# Editing an antibody against a terminase small subunit

The target is a terminase small subunit from an Alphaproteobacteria bacterium, possibly a single domain of that protein.

Target sequence: MTDAAKNNQEIDQELDALATIIKRAERDLADDKMLTIGGLPERTQAVCAKVAEMPVEDGRQYTARLNALISELDTLGKNIASQQQDLLERLTKMDDENPAQNEPEQNGPGQT

Starting antibody Fv: VH: EVKLHQSGAELVNPGASVKISCKAPGYTFPIYAMEWVKQRPGHGLEWIGEIFTGVGLTNYNEKFKDKATFTADTSSNTAYMQLSSLTSDDSAVYYCAKTNPGYWGQGTTVTVSS VL: DIELTQSPSSMYASLGERVTITCKASQDISDQLNWFQQKPGKSPKTLIYHATNLADGVPSRFSGSGSGQDYSLIISSLEFEDMGIYYCLQSYDDLATFGGGTKLELK

Predicted structure:
């Protein structure tokens, strides 16, 4: 197996692995599991850099898959951020609906 | 809606070159593709190509590979397209758009004088 | 090159009407299809990405459907601000291509 064929195989495997991880993460979000994006952006950048080191003709074959991956990762990142915001809002609502103690002592406004 | 900011309109002579800039807002995703699109008056949209910022990978529509050159400056979050050897056919509005393009620039009008 | 054929090239529709615009690809593009709206004198705006996903800030009356070679943009109830030109774009191939556009005019 040539060095070029091994390099293409490594890139194909990494792109497939990243696509699989992102799809699994999207399913987990739909099931309301808490997620972080982890090192997926850095890992995606690394495979993009490997493609950029290839001859232009060879690297071009990957640009559409890289675009799809980056787009899916951007969407995943936005969805994770939205999940975190929704959780914060729910926790705030829970505190309002179940106060931890009797009526708090009220201090008057600091101004008049 | 977040928008990309492009450099201003250009009026140029045939045979000259222009360089259009496209600044992305402070988006922090470490890599994205900047797409470049041409629209002549009264015509549809035409894809020129793309640059993957941060790594410098480029992909050109064959029709434009001798016309357009993409570069990027990651420290300023700005992509560039240079158009060379301008003719009247190059008179158009040029747009940049970010990957999964939910973000478009406002357009840069290039007019090549007679 | 992957060709996208949009139909119709132009149409008139009334307020409240359901509008369907189609985009047919010359080969299977595996849902790698986006829809854009362009109003006169404005830059394009993304409506739908990955065939069916509604972009942020786009009204829910817009939807996308289809698979393989055949895709549709649907406006469930036309509003005045929906006038403009609609484009599809495929990003399946390393050469991305736009459809020819569909001009939507109010009757």
């Amino acid at each position: 197996m040539t060095d070029a064929a091994k390099n293409n195989q490594e890139i194909d495997q990494e792109l497939d692995a990243l696509a699989t991880i992102i799809k699994r993460a999207e399913r987990d979000l739909a099931d309301d599991k808490m997620l972080t994006i982890g090192g997926l952006p850095e890992r995606t950048q690394a495979v993009c850099a490997k493609v950029a080191e290839m001859p232009v003709e060879d690297g071009r074959q990957y640009t559409a898959r890289l675009n799809a991956l980056i787009s899916e990762l951007d969407t995943l990142g936005k969805n994770i951020a939205s999940q975190q915001q929704d959780l914060l809002e729910r926790l705030t609502k829970m505190d309002d609906e179940n106060p931890a103690q009797n009526e708090p002592e009220q201090n008057g406004p600091g101004q008049t | 809606e977040v928008k990309l900011h492009q450099s201003g309109a250009e009026l140029v002579n045939p045979g000259a070159s222009v360089k259009i800039s496209c600044k992305a807002p402070g988006y922090t995703f470490p890599i994205y593709a900047m797409e470049w699109v041409k629209q002549r008056p009264g015509h549809g949209l035409e894809w020129i190509g793309e640059i993957f910022t941060g790594v410098g990978l480029t992909n050109y529509n064959e029709k434009f590979k001798d016309k357009a050159t993409f570069t990027a400056d990651t420290s300023s979050n700005t992509a560039y397209m240079q158009l060379s050897s301008l003719t009247s056919d190059d008179s158009a509005v040029y747009y940049c758009a970010k990957t999964n393009p939910g973000y478009w620039g406002q357009g840069t009008t290039v007019t090549v004088s007679s | 090159d992957i060709e996208l054929t949009q139909s119709p090239s132009s149409m008139y529709a009334s307020l409240g009407e359901r509008v369907t615009i189609t985009c047919k690809a010359s080969q299977d593009i595996s849902d790698q299809l986006n829809w854009f709206q362009q109003k006169p004198g404005k830059s394009p705006k993304t409506l739908i990405y990955h065939a069916t996903n509604l972009a942020d800030g786009v009204p829910s009356r817009f939807s996308g459907s289809g698979s393989g070679q055949d895709y549709s943009l649907i406006i469930s109830s036309l509003e005045f601000e929906d006038m403009g030109i609609y484009y599809c774009l495929q990003s399946y191939d390393d050469l991305a291509t736009f459809g020819g556009g569909t001009k939507l005019e109010l009757k």

The site is a helical surface running from Pro41 to Lys78, with both hydrophobic and polar side chains. Antibody residues carry H: (heavy chain) or L: (light chain) and are numbered sequentially along each chain; target residues have no prefix. All structures and binding outcomes here are computed, not measured. Each trial modifies the working design, the best so far, and is compared with it.

## Trial 1

Following H:p.Tyr27Gly + H:p.Leu57Ile + H:p.Asn59Leu, the antibody is predicted to bind far less tightly. In the starting design, H:Tyr27 hydrogen-bonds to Asp74, H:Asn59 hydrogen-bonds to Thr63, and H:Leu57 rests on Val51, Ala52 and Thr63. Neither glycine nor leucine can supply those side-chain bonds, which may explain why the variant has no reliable pose.

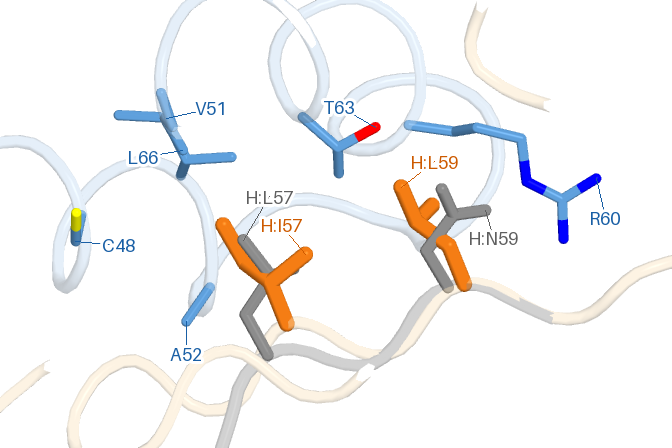
H:p.Leu57Ile and H:p.Asn59Leu, laid onto the earlier pose near Val51, Ala52 and Thr63, with old side chains gray, new ones orange and target residues blue. Here and below, any dashes link polar atoms that lie close in one sampled model; the text counts only contacts that most of the models share.

## Trial 2

For H:p.Pro30Leu + H:p.Val55Ala + L:p.Asp93Glu, predicted binding is much lower. H:Pro30 normally lies against Pro41 and H:Val55 against Cys48 and Ala49, while L:Asp93 only grazes Ala64. The variant cannot be placed with confidence, but replacing a rigid proline and shrinking a hydrophobic contact could both be costly.

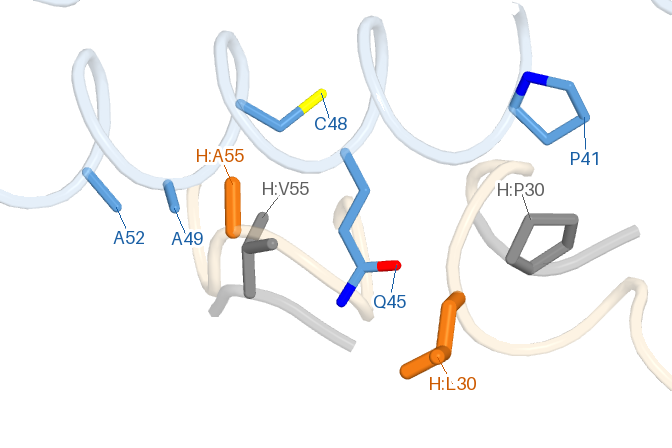
H:p.Val55Ala and H:p.Pro30Leu with Pro41, Cys48 and Ala49.

## Trial 3

With H:p.Pro101Trp + L:p.Gln32Arg + L:p.Asp94Asn introduced, predicted affinity rises. L:Asp94 simply leaned on Arg60. L:Asn94 packs against Arg60 and Gln61 and hydrogen-bonds to the Thr63 side chain and the backbone of Arg60, Gln61, Thr63 and Ala64. An amide can donate as well as accept hydrogen bonds, which plausibly suits this stretch better than a carboxylate.

L:Arg32 brushes Glu72 as well as Ala68, and H:Trp101, like the proline, makes no consistent contact in this model. Their shares of the gain are unknown, and all three edits enter the working design.

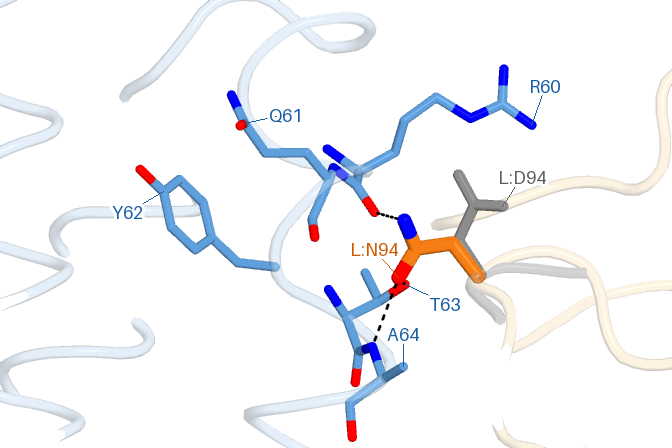
L:p.Asp94Asn with the target stretch from Arg60 to Ala64.

## Trial 4

The edits evaluated are H:p.Phe29Tyr + H:p.Tyr32Ser + H:p.Phe52Val, and the result is a far looser predicted binder. H:Phe52 spans Thr63, Leu66, Asn67 and Ile70, a surface that valine is probably too small to cover. H:Phe29 sits on Pro41, Leu73 and Asp74, and H:Tyr32 skims Ile70. No dependable pose emerges to show which change matters most.

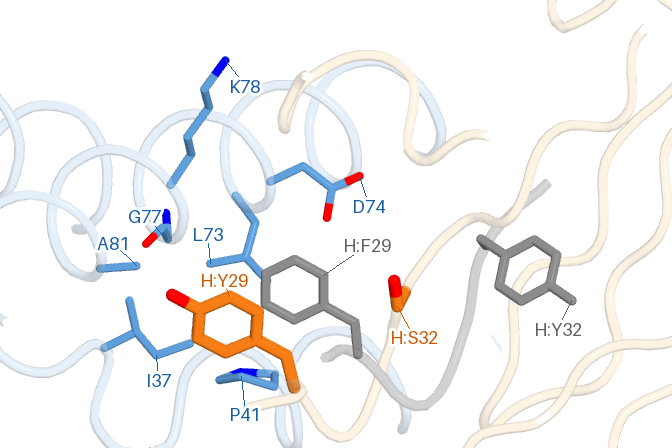
H:p.Phe29Tyr and H:p.Tyr32Ser with Pro41, Leu73 and Asp74.

## Trial 5

The complex bearing H:p.Phe29Leu + H:p.Val55Leu + H:p.Asn100Gly is predicted to be much looser, and its geometry is uncertain. The edits remove the ring beside Pro41, enlarge the side chain against Cys48, Ala49 and Ala52, and delete the amide bonded to Ser71. Swapping one hydrophobic residue for another still changes shape, which may matter on a closely fitted surface.

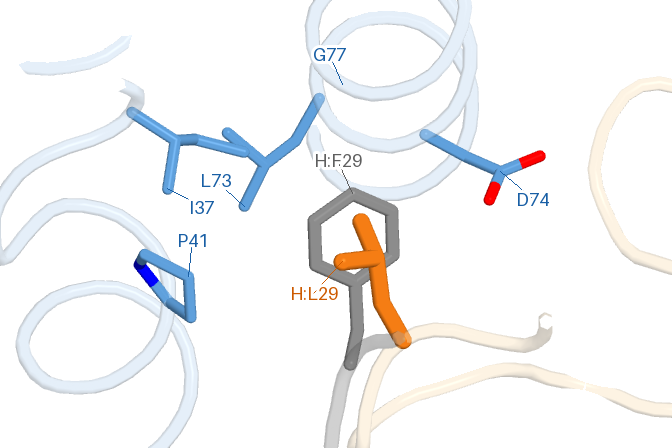
H:p.Phe29Leu with Pro41, Leu73 and Asp74.

## Trial 6

Following H:p.Glu50Tyr + H:p.Leu57Val + L:p.Leu95Tyr, the antibody is expected to bind far less tightly. H:Glu50 accepts a hydrogen bond from Asn67, where a bulky ring may not fit, and valine has less reach than H:Leu57 toward Val51 and Ala52. L:Leu95 has no stable contact to lose. Lacking a trustworthy pose, these explanations remain tentative.

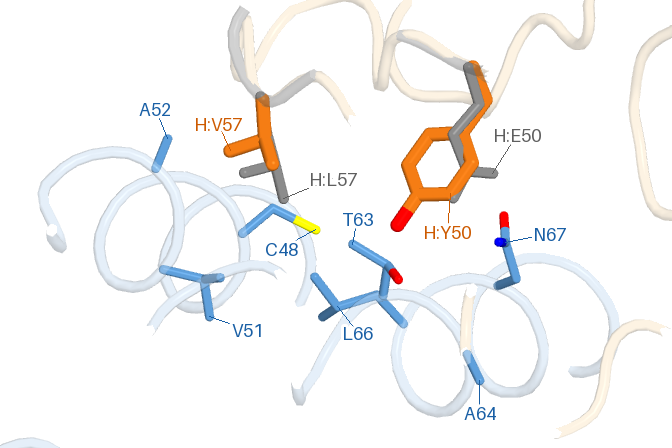
H:p.Leu57Val and H:p.Glu50Tyr, laid onto the earlier pose near Val51, Ala52 and Asn67.

## Trial 7

For H:p.Ile31Leu + H:p.Tyr32Phe + L:p.Arg32Lys, computed binding is lower. H:Leu31 keeps the isoleucine's contacts with Cys48 and Ile70 but loses Gln45, while H:Phe32 skims Ile70 as the tyrosine did. L:Lys32 retains the positive charge yet no longer reaches Glu72, and H:Asn100 stops packing against Ser71. These small losses seem to add up.

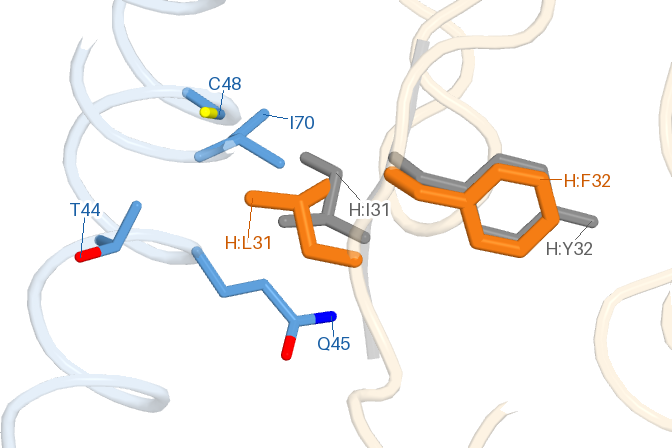
H:p.Ile31Leu and H:p.Tyr32Phe with Gln45, Cys48 and Ile70.

## Trial 8

With H:p.Ala33Pro + H:p.Phe52Asp + L:p.Leu95Arg introduced, predicted affinity falls sharply, and no convincing pose remains. Aspartate would put a charge where H:Phe52 covers Leu66 and Ile70, a likely penalty. H:Ala33 only grazes Asn67 and L:Leu95 has no steady contact, although proline and arginine could disturb their loops.

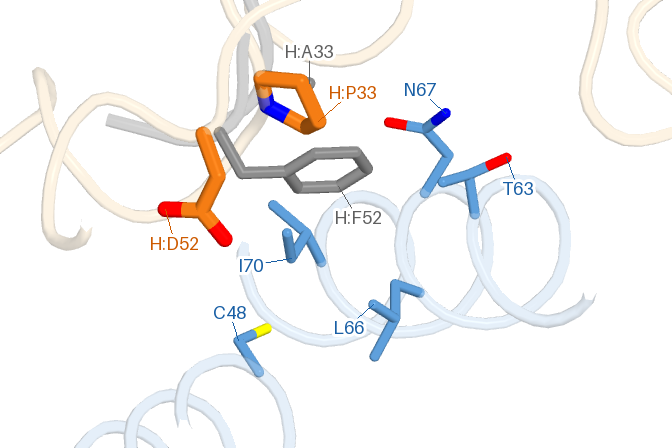
H:p.Phe52Asp and H:p.Ala33Pro, laid onto the earlier pose near Leu66, Asn67 and Ile70.

## Trial 9

The edits evaluated are H:p.Gly54Asn + H:p.Asn100Leu + L:p.His50Asn, and the result is a tighter predicted binder. H:Leu100 gives up the asparagine's hydrogen bond to Ser71 and just brushes Asn67. However, L:Asn50 now bonds to Ser71, where the histidine made no lasting contact, so that hydroxyl keeps a partner. H:Asn54 lightly touches Gln45.

Elsewhere, H:Leu57 gains packing on Gly59 and Thr63, and H:Asn59 on Arg60, while H:Phe29 loses Leu73. The benefit may come from this resettling as much as from any one side chain. All three edits join the working design.

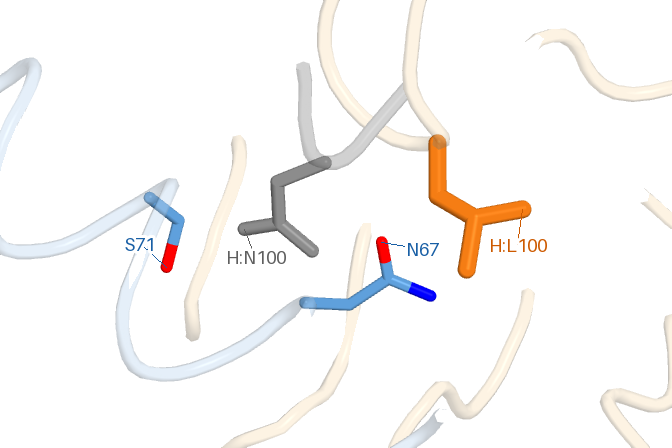
H:p.Asn100Leu with Asn67 and Ser71.

## Trial 10

The complex bearing H:p.Glu50Gly + H:p.Thr58Tyr + L:p.Asn94Glu is likely looser than with the working design. L:Glu94 rests on Arg60 without the asparagine's hydrogen bonds, much as the original aspartate did. H:Gly50 loses Asn67, though H:Glu35 takes over that bond.

H:Tyr58 packs on Val56, which the threonine only grazed, and H:Tyr60 packs on Arg60. These gains apparently do not cover the losses, which also include H:Trp101 on Ile70, L:Arg32 on Ala68 and the bond from L:Tyr49 to Thr75.

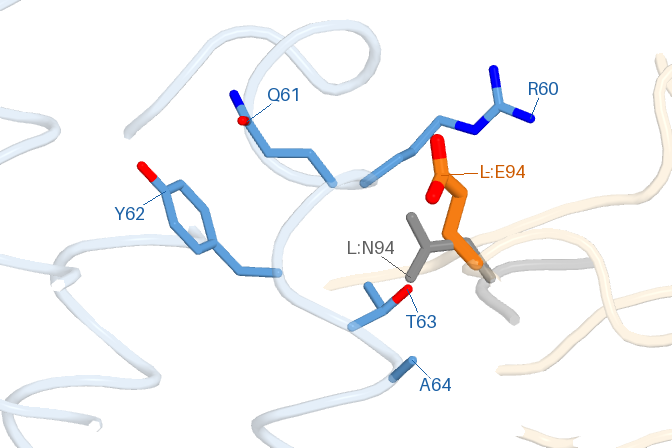
L:p.Asn94Glu with Arg60, Gln61, Thr63 and Ala64.

## Trial 11

Following H:p.Val55Ile + L:p.Arg32Glu + L:p.Asn94Val, the antibody is predicted to bind far less tightly, with no settled pose. In the working design L:Arg32 forms a salt bridge with Glu72, so glutamate would turn attraction into repulsion. Valine cannot reproduce the side-chain hydrogen bonds of L:Asn94, and isoleucine may crowd Cys48, Ala49 and Ala52.

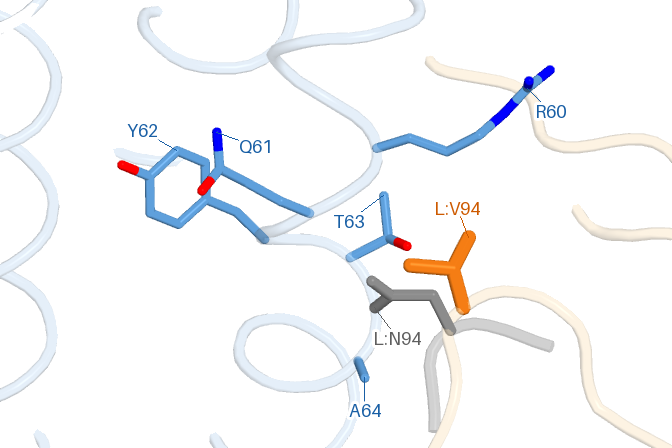
L:p.Asn94Val with the target stretch from Arg60 to Ala64.

## Trial 12

For H:p.Ile31Phe + L:p.Arg32Leu + L:p.Tyr49Ser, modelled binding is much lower. L:Leu32 and L:Ser49 both lose steady contact, removing the Glu72 salt bridge and the Thr75 hydrogen bond. H:Phe31 keeps Ile70 but trades Cys48 for Thr44 and Gln45.

H:Phe29 and H:Phe52 pick up packing, while H:Leu57 and H:Asn59 shed some. Extra aromatic contact does not appear to compensate for the missing polar links.

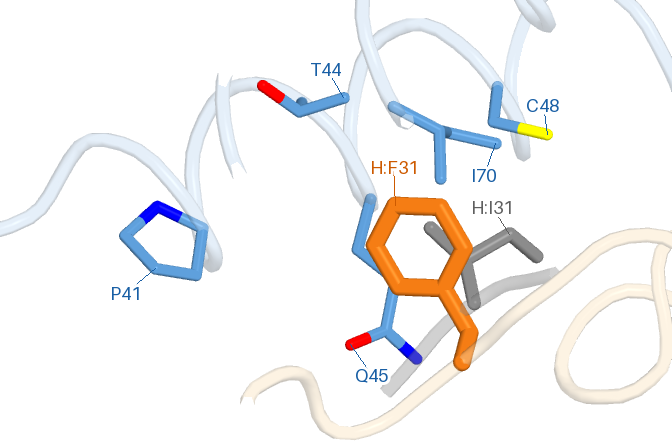
H:p.Ile31Phe with Thr44, Gln45, Cys48 and Ile70.

## Trial 13

With H:p.Glu50Tyr + H:p.Val55Ala + L:p.Tyr92Leu introduced, computed affinity drops steeply, and the antibody cannot be positioned reliably. L:Tyr92 has only a glancing contact with Ala64, so suspicion falls more on losing the carboxylate at Asn67 and trimming the valine against Cys48, Ala49 and Ala52. Both heavy-chain edits appeared in earlier weakened variants, though never alone.

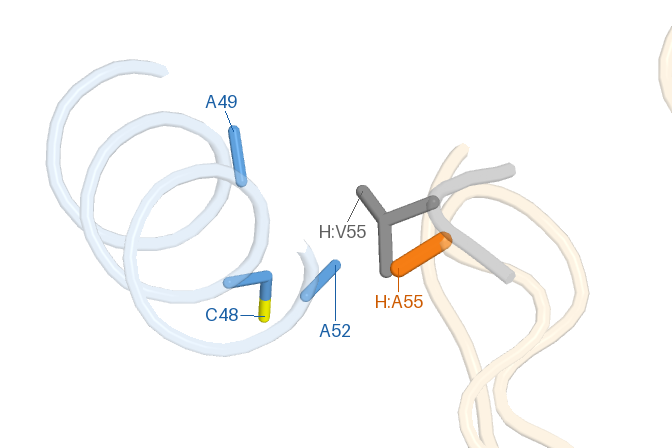
H:p.Val55Ala with Cys48, Ala49 and Ala52.

## Trial 14

The edits evaluated are H:p.Glu50Gly + H:p.Leu57Ala + H:p.Leu100Ser, and the result is a far looser predicted binder with an unresolved pose. Every side chain shrinks, taking away the H:Glu50 bond to Asn67 and probably most of the H:Leu57 packing on Val51, Ala52, Gly59 and Thr63. H:Leu100 has little direct contact to lose. The fall exceeds that of trial 10, which shares H:p.Glu50Gly, suggesting that the accompanying edits matter.

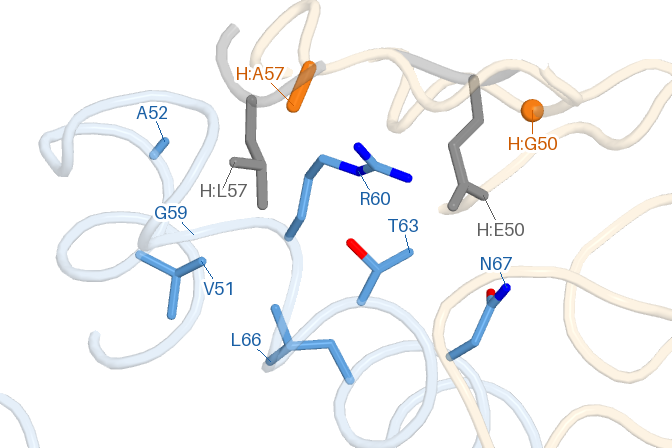
H:p.Leu57Ala and H:p.Glu50Gly with Val51, Ala52, Thr63 and Asn67.

## Trial 15

The complex bearing L:p.Tyr49Leu + L:p.Asp56Ile + L:p.Asn94Leu is expected to be much looser, and no credible pose is found. L:Tyr49 bonds to Thr75, L:Asp56 forms a salt bridge with Lys78, and L:Asn94 bonds to Thr63 and the nearby backbone. Pure hydrocarbon side chains can replace none of these interactions, which probably accounts for the decline.

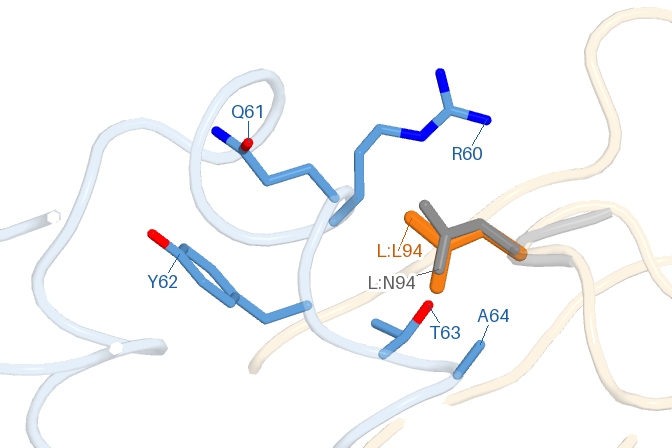
L:p.Asn94Leu, laid onto the earlier pose near Arg60, Gln61, Thr63 and Ala64.

## Trial 16

Following H:p.Tyr32Phe + H:p.Asn59Ser + H:p.Leu100Phe, the antibody is predicted to bind far less tightly. H:Asn59 both packs against and hydrogen-bonds to Arg60 and Thr63, whereas serine seems too short and only brushes them. The H:Tyr60 backbone bond to Arg60 also disappears, along with H:Leu57 packing on Gly59 and H:Trp101 packing on Asn67.

H:Phe32 still skims Ile70. H:Phe100 settles against Ser71 and H:Tyr103 gains a bond to Lys78, but these evidently fall short of making up the difference.

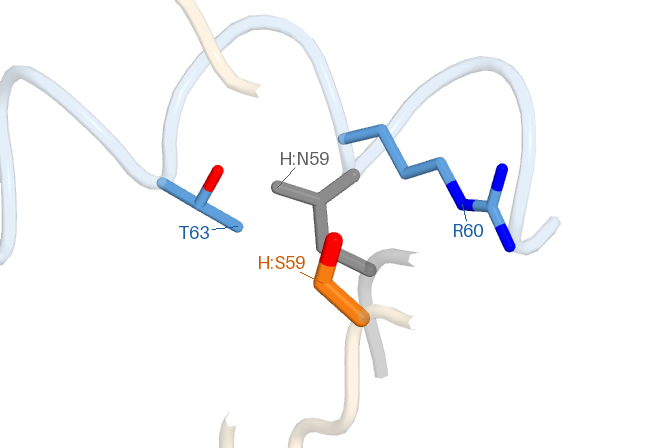
H:p.Asn59Ser with Arg60 and Thr63.

## Trial 17

For H:p.Trp101Asp + L:p.Asn94Pro + L:p.Ala96Leu, predicted binding is lower. In the working design H:Trp101 covers Asn67, Ile70 and Ser71 and donates a hydrogen bond to Asp74; aspartate offers only a bond to Ser71. L:Pro94 packs on Arg60 and Gln61 but has no donor to maintain the asparagine's network. Position L:96 makes no steady contact with either side chain. Neighbouring contacts with Gly59, Arg60 and Ala68 also lapse, suggesting a wider loosening.

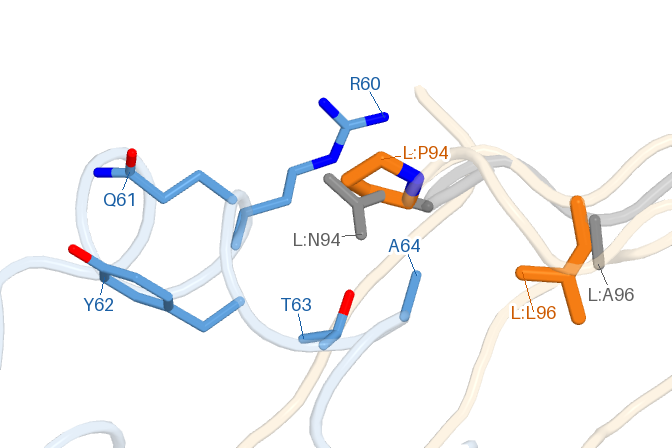
L:p.Asn94Pro and L:p.Ala96Leu with the target stretch from Arg60 to Ala64.

## What the target wants

The best design overall comes from trial 9 and carries H:p.Gly54Asn + H:p.Asn100Leu + H:p.Pro101Trp + L:p.Gln32Arg + L:p.His50Asn + L:p.Asp94Asn. It is predicted to bind far better than the start, with a confidently modelled interface.

Final design: VH: EVKLHQSGAELVNPGASVKISCKAPGYTFPIYAMEWVKQRPGHGLEWIGEIFTNVGLTNYNEKFKDKATFTADTSSNTAYMQLSSLTSDDSAVYYCAKTLWGYWGQGTTVTVSS VL: DIELTQSPSSMYASLGERVTITCKASQDISDRLNWFQQKPGKSPKTLIYNATNLADGVPSRFSGSGSGQDYSLIISSLEFEDMGIYYCLQSYDNLATFGGGTKLELK

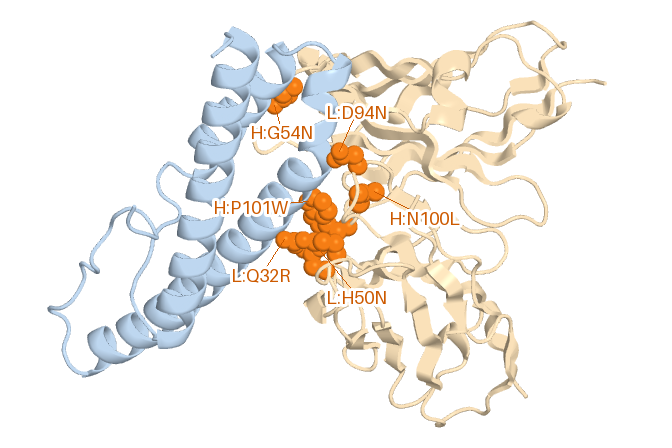
The whole final complex, with the target pale blue, the antibody pale orange and side chains that differ from the start as orange spheres.

Because the edits came in groups, preferences at single positions are inferences. The predictions favor a closely fitted hydrophobic heavy-chain surface: H:Phe29 on Pro41, H:Ile31 on Cys48 and Ile70, H:Phe52 over Leu66 and Ile70, H:Val55 on Cys48, Ala49 and Ala52, and H:Leu57 on Val51 and Ala52. H:Trp101 adds a broad ring at Ile70 and a donor for Asp74.

Around that surface, they favor matched polar partners. Asparagines at L:94 and H:59 suit the stretch from Arg60 to Ala64, while H:Glu50 serves Asn67, L:Asn50 serves Ser71 and L:Tyr49 serves Thr75. L:Arg32 and L:Asp56 supply opposite charges for Glu72 and Lys78.

The models argue against shrinking or reshaping the hydrophobic contacts, putting charge at H:52, making L:94 acidic or nonpolar, and removing a polar partner without supplying another.